# Side-chain edits in a minibinder against an ApeI dehydratase-like protein

The target was an ApeI dehydratase-like domain-containing protein from a Planctomycetota bacterium: MNLTKDLDAATLAFDAEAGSARLRFSGDELFFKGHFPEGPVLPAVVQVAAAVHFAGRALGREVRLAEVSRAKFMNPTGPGRELVMAMSLESGEDGRTKVKASIRDAGKEVAELTLRVL

The starting design was an 87-residue minibinder: SLEEPERIRVDRDGDAVRVTIRYPSGRVVRLRVDKDGQPLEAVPEYDDPDDEDEFLRYLLRDRDGRRVEVNILRLQGFVLHNARILN

Folding the sequences together gives this model.
């Protein structure tokens, strides 16, 4: 699986200055395969990966996850939905960048994340 | 490459469940899943990662038949775990 490729393909728009991305997953991604009694759901772990990915794009460099300090998932979402990620970046003393990200699906809260990347 | 869990236990804890993920390396990851919650645990990966991203999903049941979904994603130096109760 190449998660960077999947995230790039799902990107409808990215605005580094505003700290926002619009996404839509096709449903053909590996993390949608197999099981889903109530229909495919975007895994929470992939939502964290998306925040790391777009933080790297906003910073203009490759980044790595250093910490997940908060991860709250309020509502499920899935393929075919247009998602809006909004994030803010704050440089820290230790060379790490604090990333606060939210994901919304038609205005409905999907996730709130606080991460650190380096 | 992503180490597959050796064992995943799902134990009832009232209206919640406890998920225990044990790896062959001896690593143990624990998640406490409330009815509407979706906890996430991120653990650092010790080895030098030159592998591709990997994703694993497990559908499990507790003793009373309550369904639990566990997702595991290797992400460049971390392994992310989340779980949720299905209805």
């Amino acid at each position: 699986m190449n998660l960077t490729k999947d995230l790039d393909a799902a990107t409808l728009a990215f605005d580094a200055e505003a700290g926002s991305a619009r996404l839509r997953f096709s449903g053909d991604e590996l993390f949608f395969k197999g099981h889903f009694p109530e229909g495919p759901v975007l895994p929470a772990v992939v939502q964290v990966a998306a925040a790391v990915h777009f933080a790297g794009r906003a910073l203009g460099r490759e980044v790595r996850l250093a910490e997940v300090s908060r991860a709250k998932f309020m509502n499920p979402t899935g393929p075919g939905r247009e998602l809006v990620m909004a994030m803010s970046l704050e440089s820290g003393e230790d060379g790490r960048t604090k990333v606060k990200a939210s994901i919304r699906d038609a205005g409905k809260e999907v996730a709130e994340l606080t991460l650190r990347v380096l | 490459s992503l180490e597959e869990p050796e064992r995943i236990r799902v134990d009832r804890d009232g209206d919640a469940v406890r998920v225990t993920i044990r790896y062959p390396s001896g690593r143990v990851v624990r998640l406490r899943v409330d009815k509407d919650g979706q906890p996430l645990e991120a653990v650092p990966e010790y080895d030098d990662p030159d592998d591709e991203d990997e994703f694993l999903r497990y559908l499990l049941r507790d003793r009373d038949g309550r369904r639990v979904e566990v997702n595991i994603l290797r992400l460049q130096g971390f392994v992310l775990h989340n779980a949720r109760i299905l209805n």

The binder's strands lay against a largely nonpolar target helix bearing Ala44, Val45, Val48 and Ala49. Beside it were strand residues from Leu65 to Phe73, loop residues from Lys33 to Pro43, and Met1 and Leu3 at the target's N-terminus. Binding was never measured, and every structure and outcome here was computed.

## 1. A42V, L73M and R84K

For binding to the target, A42V, L73M and R84K together were predicted to be strongly detrimental, and were discarded. Binder Val42 still met target Val68, and Met73 added target Val46 to the leucine's partners, Leu3 and Val45. However, binder Lys84 only grazed target Val41, and binder Phe55 lost target Pro43. These modest changes did not readily explain so large a decline.

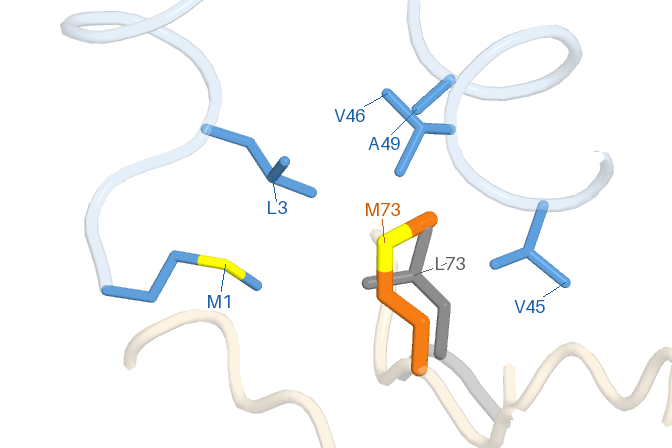
L73M near target Leu3, Val45 and Val46, with the old side chain gray, the new one orange and target residues blue. Throughout, dashed lines are the polar contacts of just the one model drawn; the text counts only contacts that most of the models share.

## 2. F55N and L73K

The F55N/L73K pair greatly reduced predicted affinity relative to the starting design. Binder Phe55 had covered target Met1, Phe31, Pro43 and Val45, whereas asparagine held no lasting contact. Binder Lys73 kept target Val45 but lost Leu3, and the binder shifted. Polar side chains probably suited this greasy patch poorly.

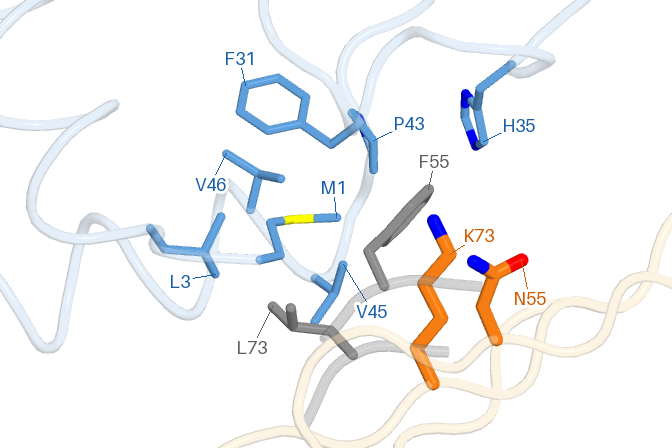
L73K and F55N beside target Met1, Leu3, Phe31, Pro43 and Val45.

## 3. F55V and F78Y

The F55V/F78Y variant was predicted to bind far worse than the starting design. The binder could not be placed reliably, so its contacts were unknown. Valine may have been too short to replace the ring at position 55, or the new hydroxyl at 78 may have been unwelcome near target Leu65 and Ala66.

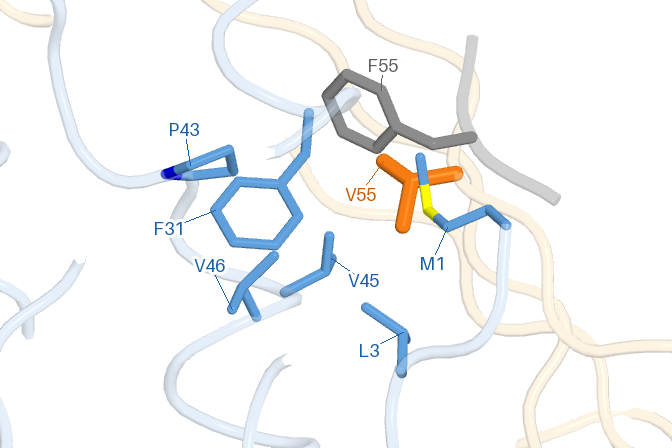
F55V with target Met1, Phe31, Pro43 and Val45.

## 4. Q38M, A42V and L80Q

With Q38M, A42V and L80Q, the binder was expected to grip much less tightly, and the starting design stood. No dependable pose emerged. Binder Leu80 had rested on target Val45 and Val48, where a polar amide would plausibly be costly, although either accompanying edit could have contributed.

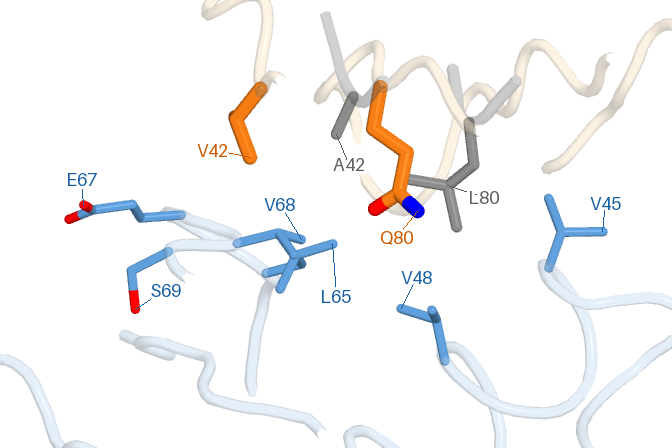
L80Q and A42V near target Val45, Val48 and Val68.

## 5. L40F and Y46P

Modelling L40F with Y46P suggested better binding, and this variant became the running best. Binder Phe40 retained the leucine's contacts with target Val45, Val48 and Phe73, gave up Ala44, and reached Val68 and Ala71. The ring apparently filled this nonpolar hollow more completely.

Binder position 46 made no sustained contact before or after, but neighbouring Asp47 gained a salt bridge with target Arg64, so the proline may also have helped. Binder Asp53 lost its hydrogen bond to the backbone of target Leu3.

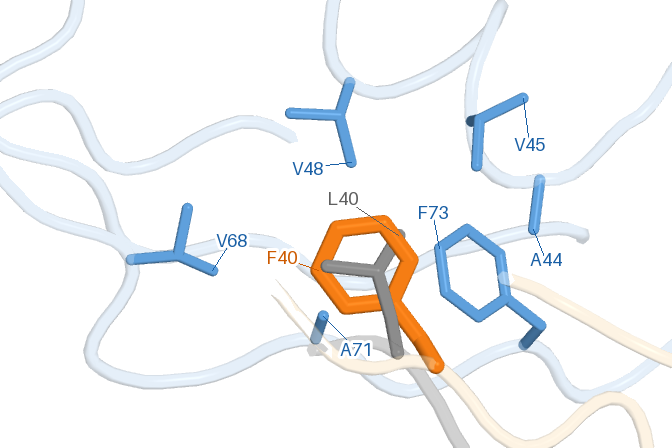
L40F among target Val45, Val48, Val68, Ala71 and Phe73.

## 6. D53P and Q76G

In terms of predicted binding, D53P with Q76G was beneficial, and both were carried forward. Binder Pro53 lay against target Leu3, as the aspartate had. Binder Gln76 had brushed target Arg64 and Leu65, and glycine brushed only Leu65. The contacts did not explain the gain, though both edits may have suited the shapes of their loops.

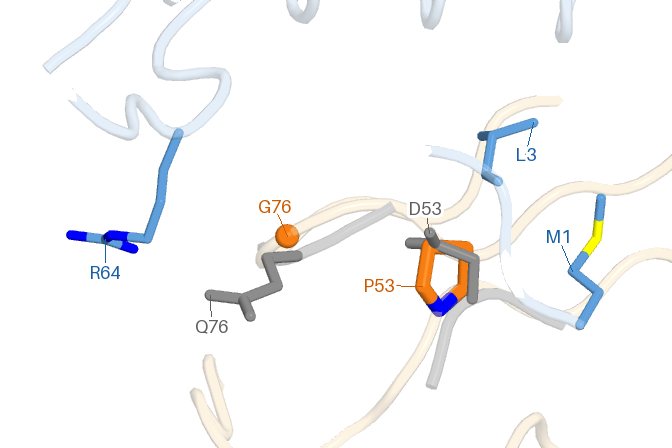
D53P and Q76G with target Met1, Leu3 and Arg64.

## 7. D47G, R57A and F78L

Combining D47G, R57A and F78L sharply lowered predicted affinity relative to the running best. Binder Arg57 had hydrogen-bonded to the backbone of target Phe31 and Lys33 and leaned on Phe36, whereas alanine met only His35. Binder Gly47 lost a faint contact with target Arg64, and Leu78 kept target Leu65 but not Ala66. Binder Gln38 and Asn82 also lost hydrogen bonds to target Ala44. Weaker polar anchoring was a plausible cause.

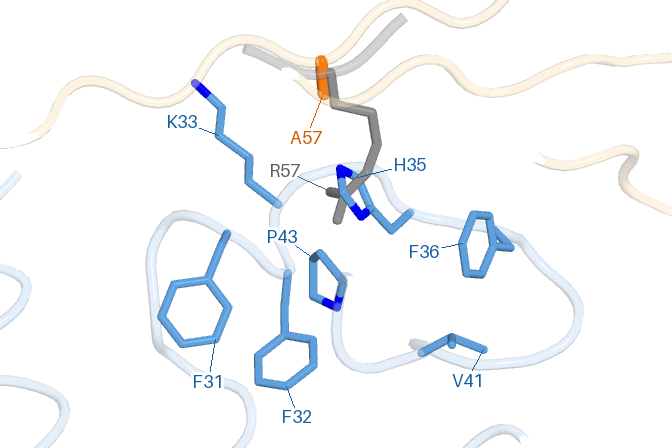
R57A beside target Phe31, Lys33, His35 and Phe36.

## 8. P39A and F78L

The P39A/F78L variant was predicted to bind about as well as the running best, and was not retained. Binder position 39 had no regular target partner in either form. Binder Leu78 preserved the ring's contacts with target Leu65 and Ala66 and added Glu67. An aromatic ring thus seemed dispensable here, which pointed to the other edits as the likelier causes in trial 7.

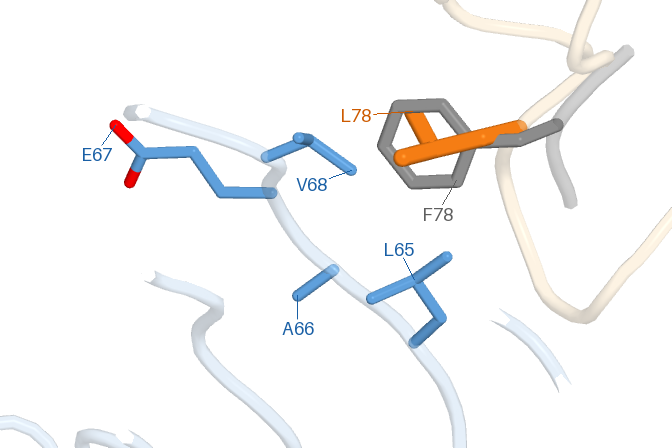
F78L against target Leu65, Ala66 and Glu67.

## 9. L75R and L80H

The L75R/L80H form was expected to hold the target far more weakly than the running best, and its placement was uncertain. Binder Leu75 had covered target Ala49, and Leu80 had covered target Val45 and Val48. Charged or polar replacements would presumably shed water there without finding compensating partners.

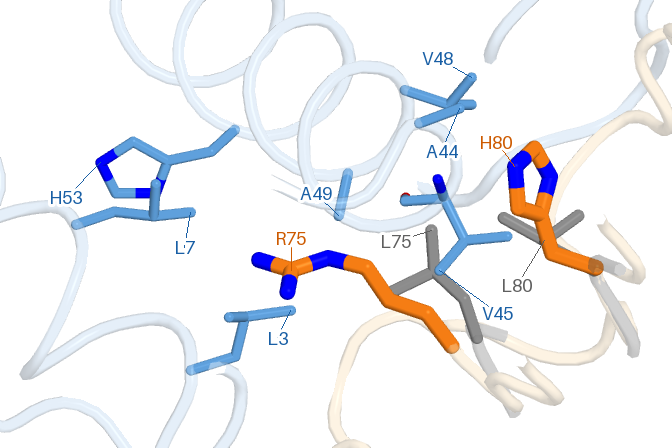
L75R and L80H, laid onto the earlier design's pose, near target Val45, Val48 and Ala49.

## 10. R57K, L73K and F78V

Calculations on R57K, L73K and F78V indicated much poorer binding, and the edits were dropped. The binder adopted a different pose, with Lys57 bonding to the backbone of target Gly34 instead of Phe31 and Lys33. Binder Lys73 kept target Val45 and hydrogen-bonded to His35, while Val78 met target Val45, Val48, Ala49 and Leu65. These new contacts evidently did not make up for the original arrangement.

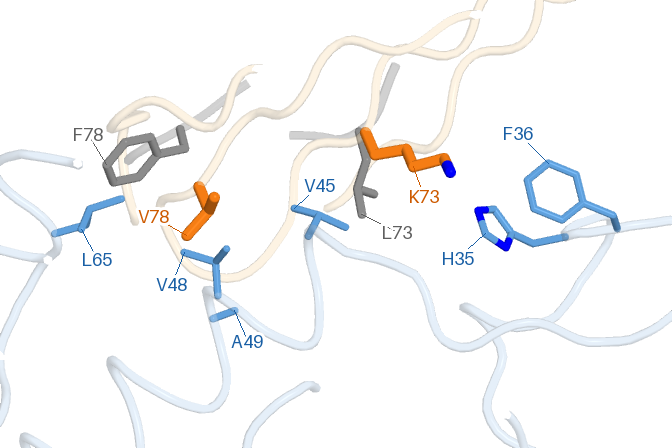
F78V and L73K, with the old binder laid onto the new pose, near target His35, Val45, Val48 and Leu65.

## 11. L60V and R61E

As far as predicted binding went, L60V with R61E was neutral, and the running best was unchanged. Neither binder position engaged the target consistently before or after, which probably explained why even a charge reversal was tolerated.

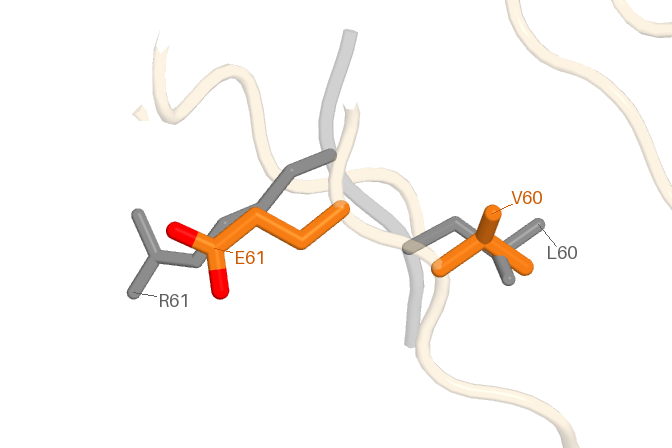
L60V and R61E, with no target residue close enough to be drawn.

## 12. F40Y, A42S and N87Y

Together, F40Y, A42S and N87Y caused a large fall in computed affinity and were not kept. The model found no convincing pose. Binder Phe40 had occupied the nonpolar hollow and Ala42 had touched target Val68, so added hydroxyls may have been hard to bury. Binder Asn87 had only skimmed target Glu38.

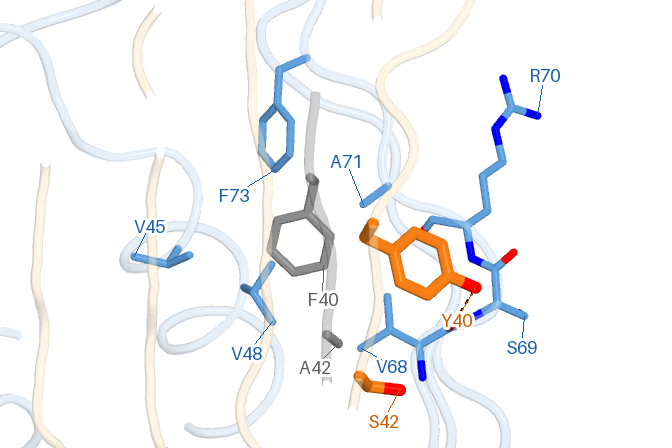
F40Y and A42S near target Val48, Val68, Ala71 and Phe73.

## 13. F55A, L59I and N87L

The F55A/L59I/N87L variant was predicted to bind much worse than the running best. Binder Ala55 retained target Met1 but lost Phe31, Pro43 and Val45. Binder Ile59 lost a marginal contact with target His35, while Leu87 settled against target Glu38. Removal of the ring was the likeliest cause, consistent with trials 2 and 3.

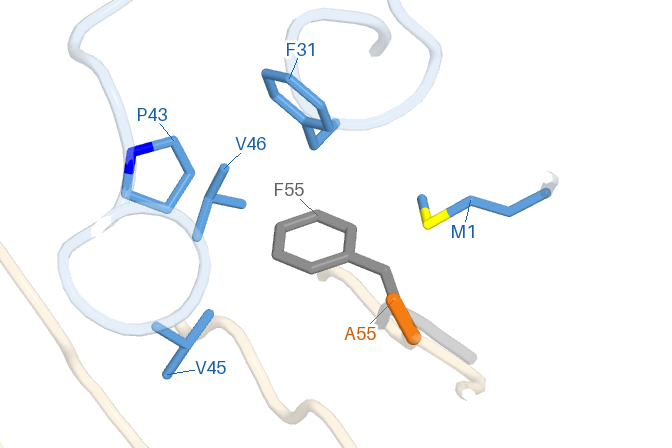
F55A with target Met1, Phe31, Pro43 and Val45.

## 14. F40M and R67F

The binder carrying F40M and R67F was expected to grip less tightly, and was set aside. Binder Met40 kept target Val45, Val48 and Val68 but no longer reached Ala71 or Phe73, suggesting a less completely filled hollow. Binder Phe67 met target Pro37 as arginine had, and binder Asn82 lost its hydrogen bond to target Ala44.

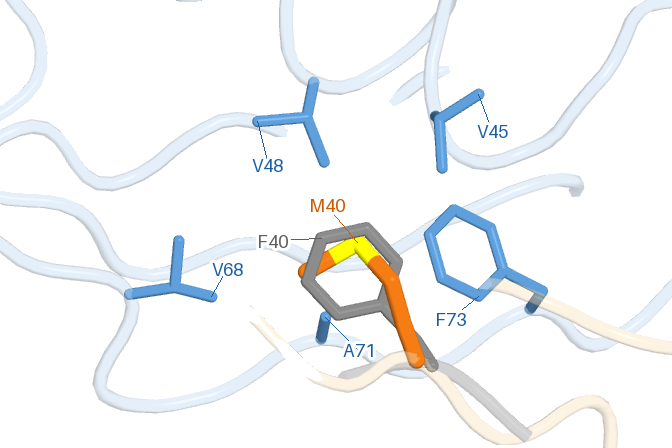
F40M among target Val45, Val48, Val68, Ala71 and Phe73.

## 15. V10A, P39A and N82S

Modelling V10A, P39A and N82S suggested better binding, giving a new running best. Binder positions 10 and 39 remained without stable target contacts. Binder Asn82 had hydrogen-bonded to the backbone of target Ala44 and Val45, whereas serine simply rested on Ala44. Meanwhile, binder Gln38 gained contact with target Pro43, a hydrogen bond to the Leu42 backbone and a backbone pairing with Phe73. The smaller serine may have let Gln38 settle closer, although no variant isolated this effect.

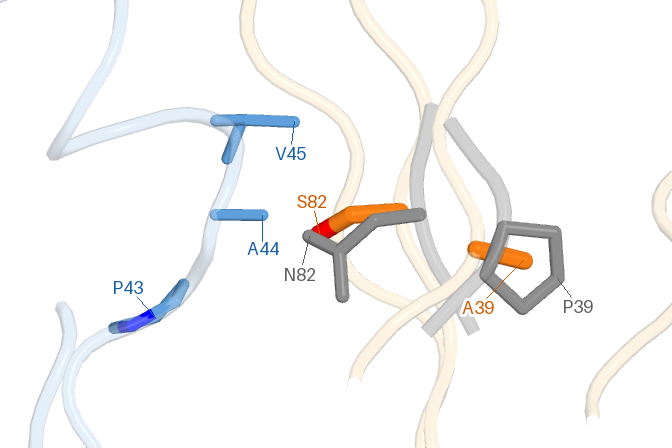
N82S and P39A with target Pro43, Ala44 and Val45.

## 16. Q38M and N71R

The Q38M/N71R pair greatly reduced predicted affinity and was discarded. Binder Met38 touched only target Ala44, losing the glutamine's hydrogen bonds to Leu42, Ala44 and Phe73. Binder Arg71 kept target Pro43 and bonded to the Phe31 backbone, but binder Arg57 lost its own bond there, and the Asp47 salt bridge disappeared. Methionine's lack of an amide probably mattered, as might competition between the arginines.

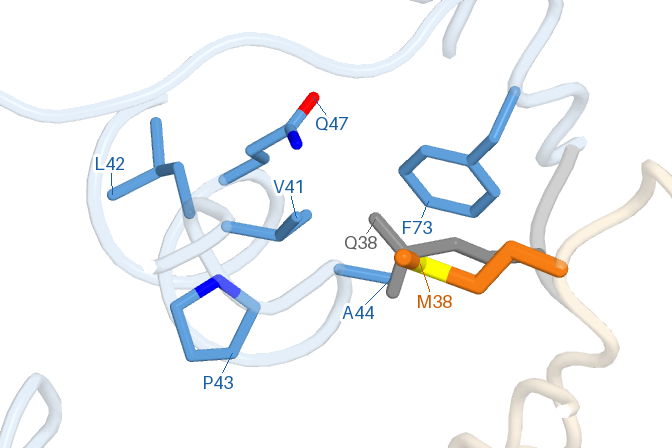
Q38M beside target Leu42, Pro43, Ala44 and Phe73.

## What the target wanted from a binder

The best design came from trial 15 and carried V10A, P39A, L40F, Y46P, D53P, Q76G and N82S: SLEEPERIRADRDGDAVRVTIRYPSGRVVRLRVDKDGQAFEAVPEPDDPDDEPEFLRYLLRDRDGRRVEVNILRLGGFVLHSARILN

Its interface was modelled with confidence, and its predicted binding was far better than that of the starting design.

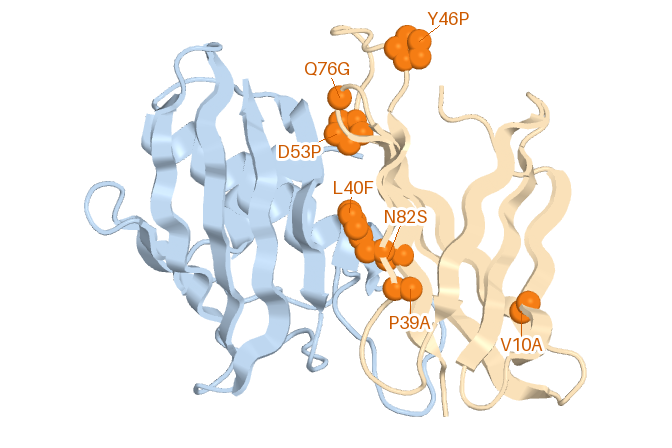
The final complex, with the target pale blue, the binder pale orange and side chains differing from the start as orange spheres.

Because edits came in groups, individual preferences remained inferences. The predictions favored a nonpolar core on the binder: phenylalanine at 40 in the hollow between target Val48, Val68 and Phe73, phenylalanine at 55 over target Phe31 and Pro43, and leucines at 73, 75 and 80 along the target helix. Alanine suited binder position 42, and either phenylalanine or leucine served at 78.

Around this core, they favored polar side chains able to bond to the target's backbone, notably binder Gln38, accompanied by a small residue at 82, and Arg57. Salt bridges from binder Asp47 to target Arg64 and from binder Arg67 to target Glu38 supplemented these anchors. The changes to avoid, according to the predictions, were shrinking Phe55, enlarging Ala42, replacing Gln38 or Arg57, and putting polar or charged groups into the core.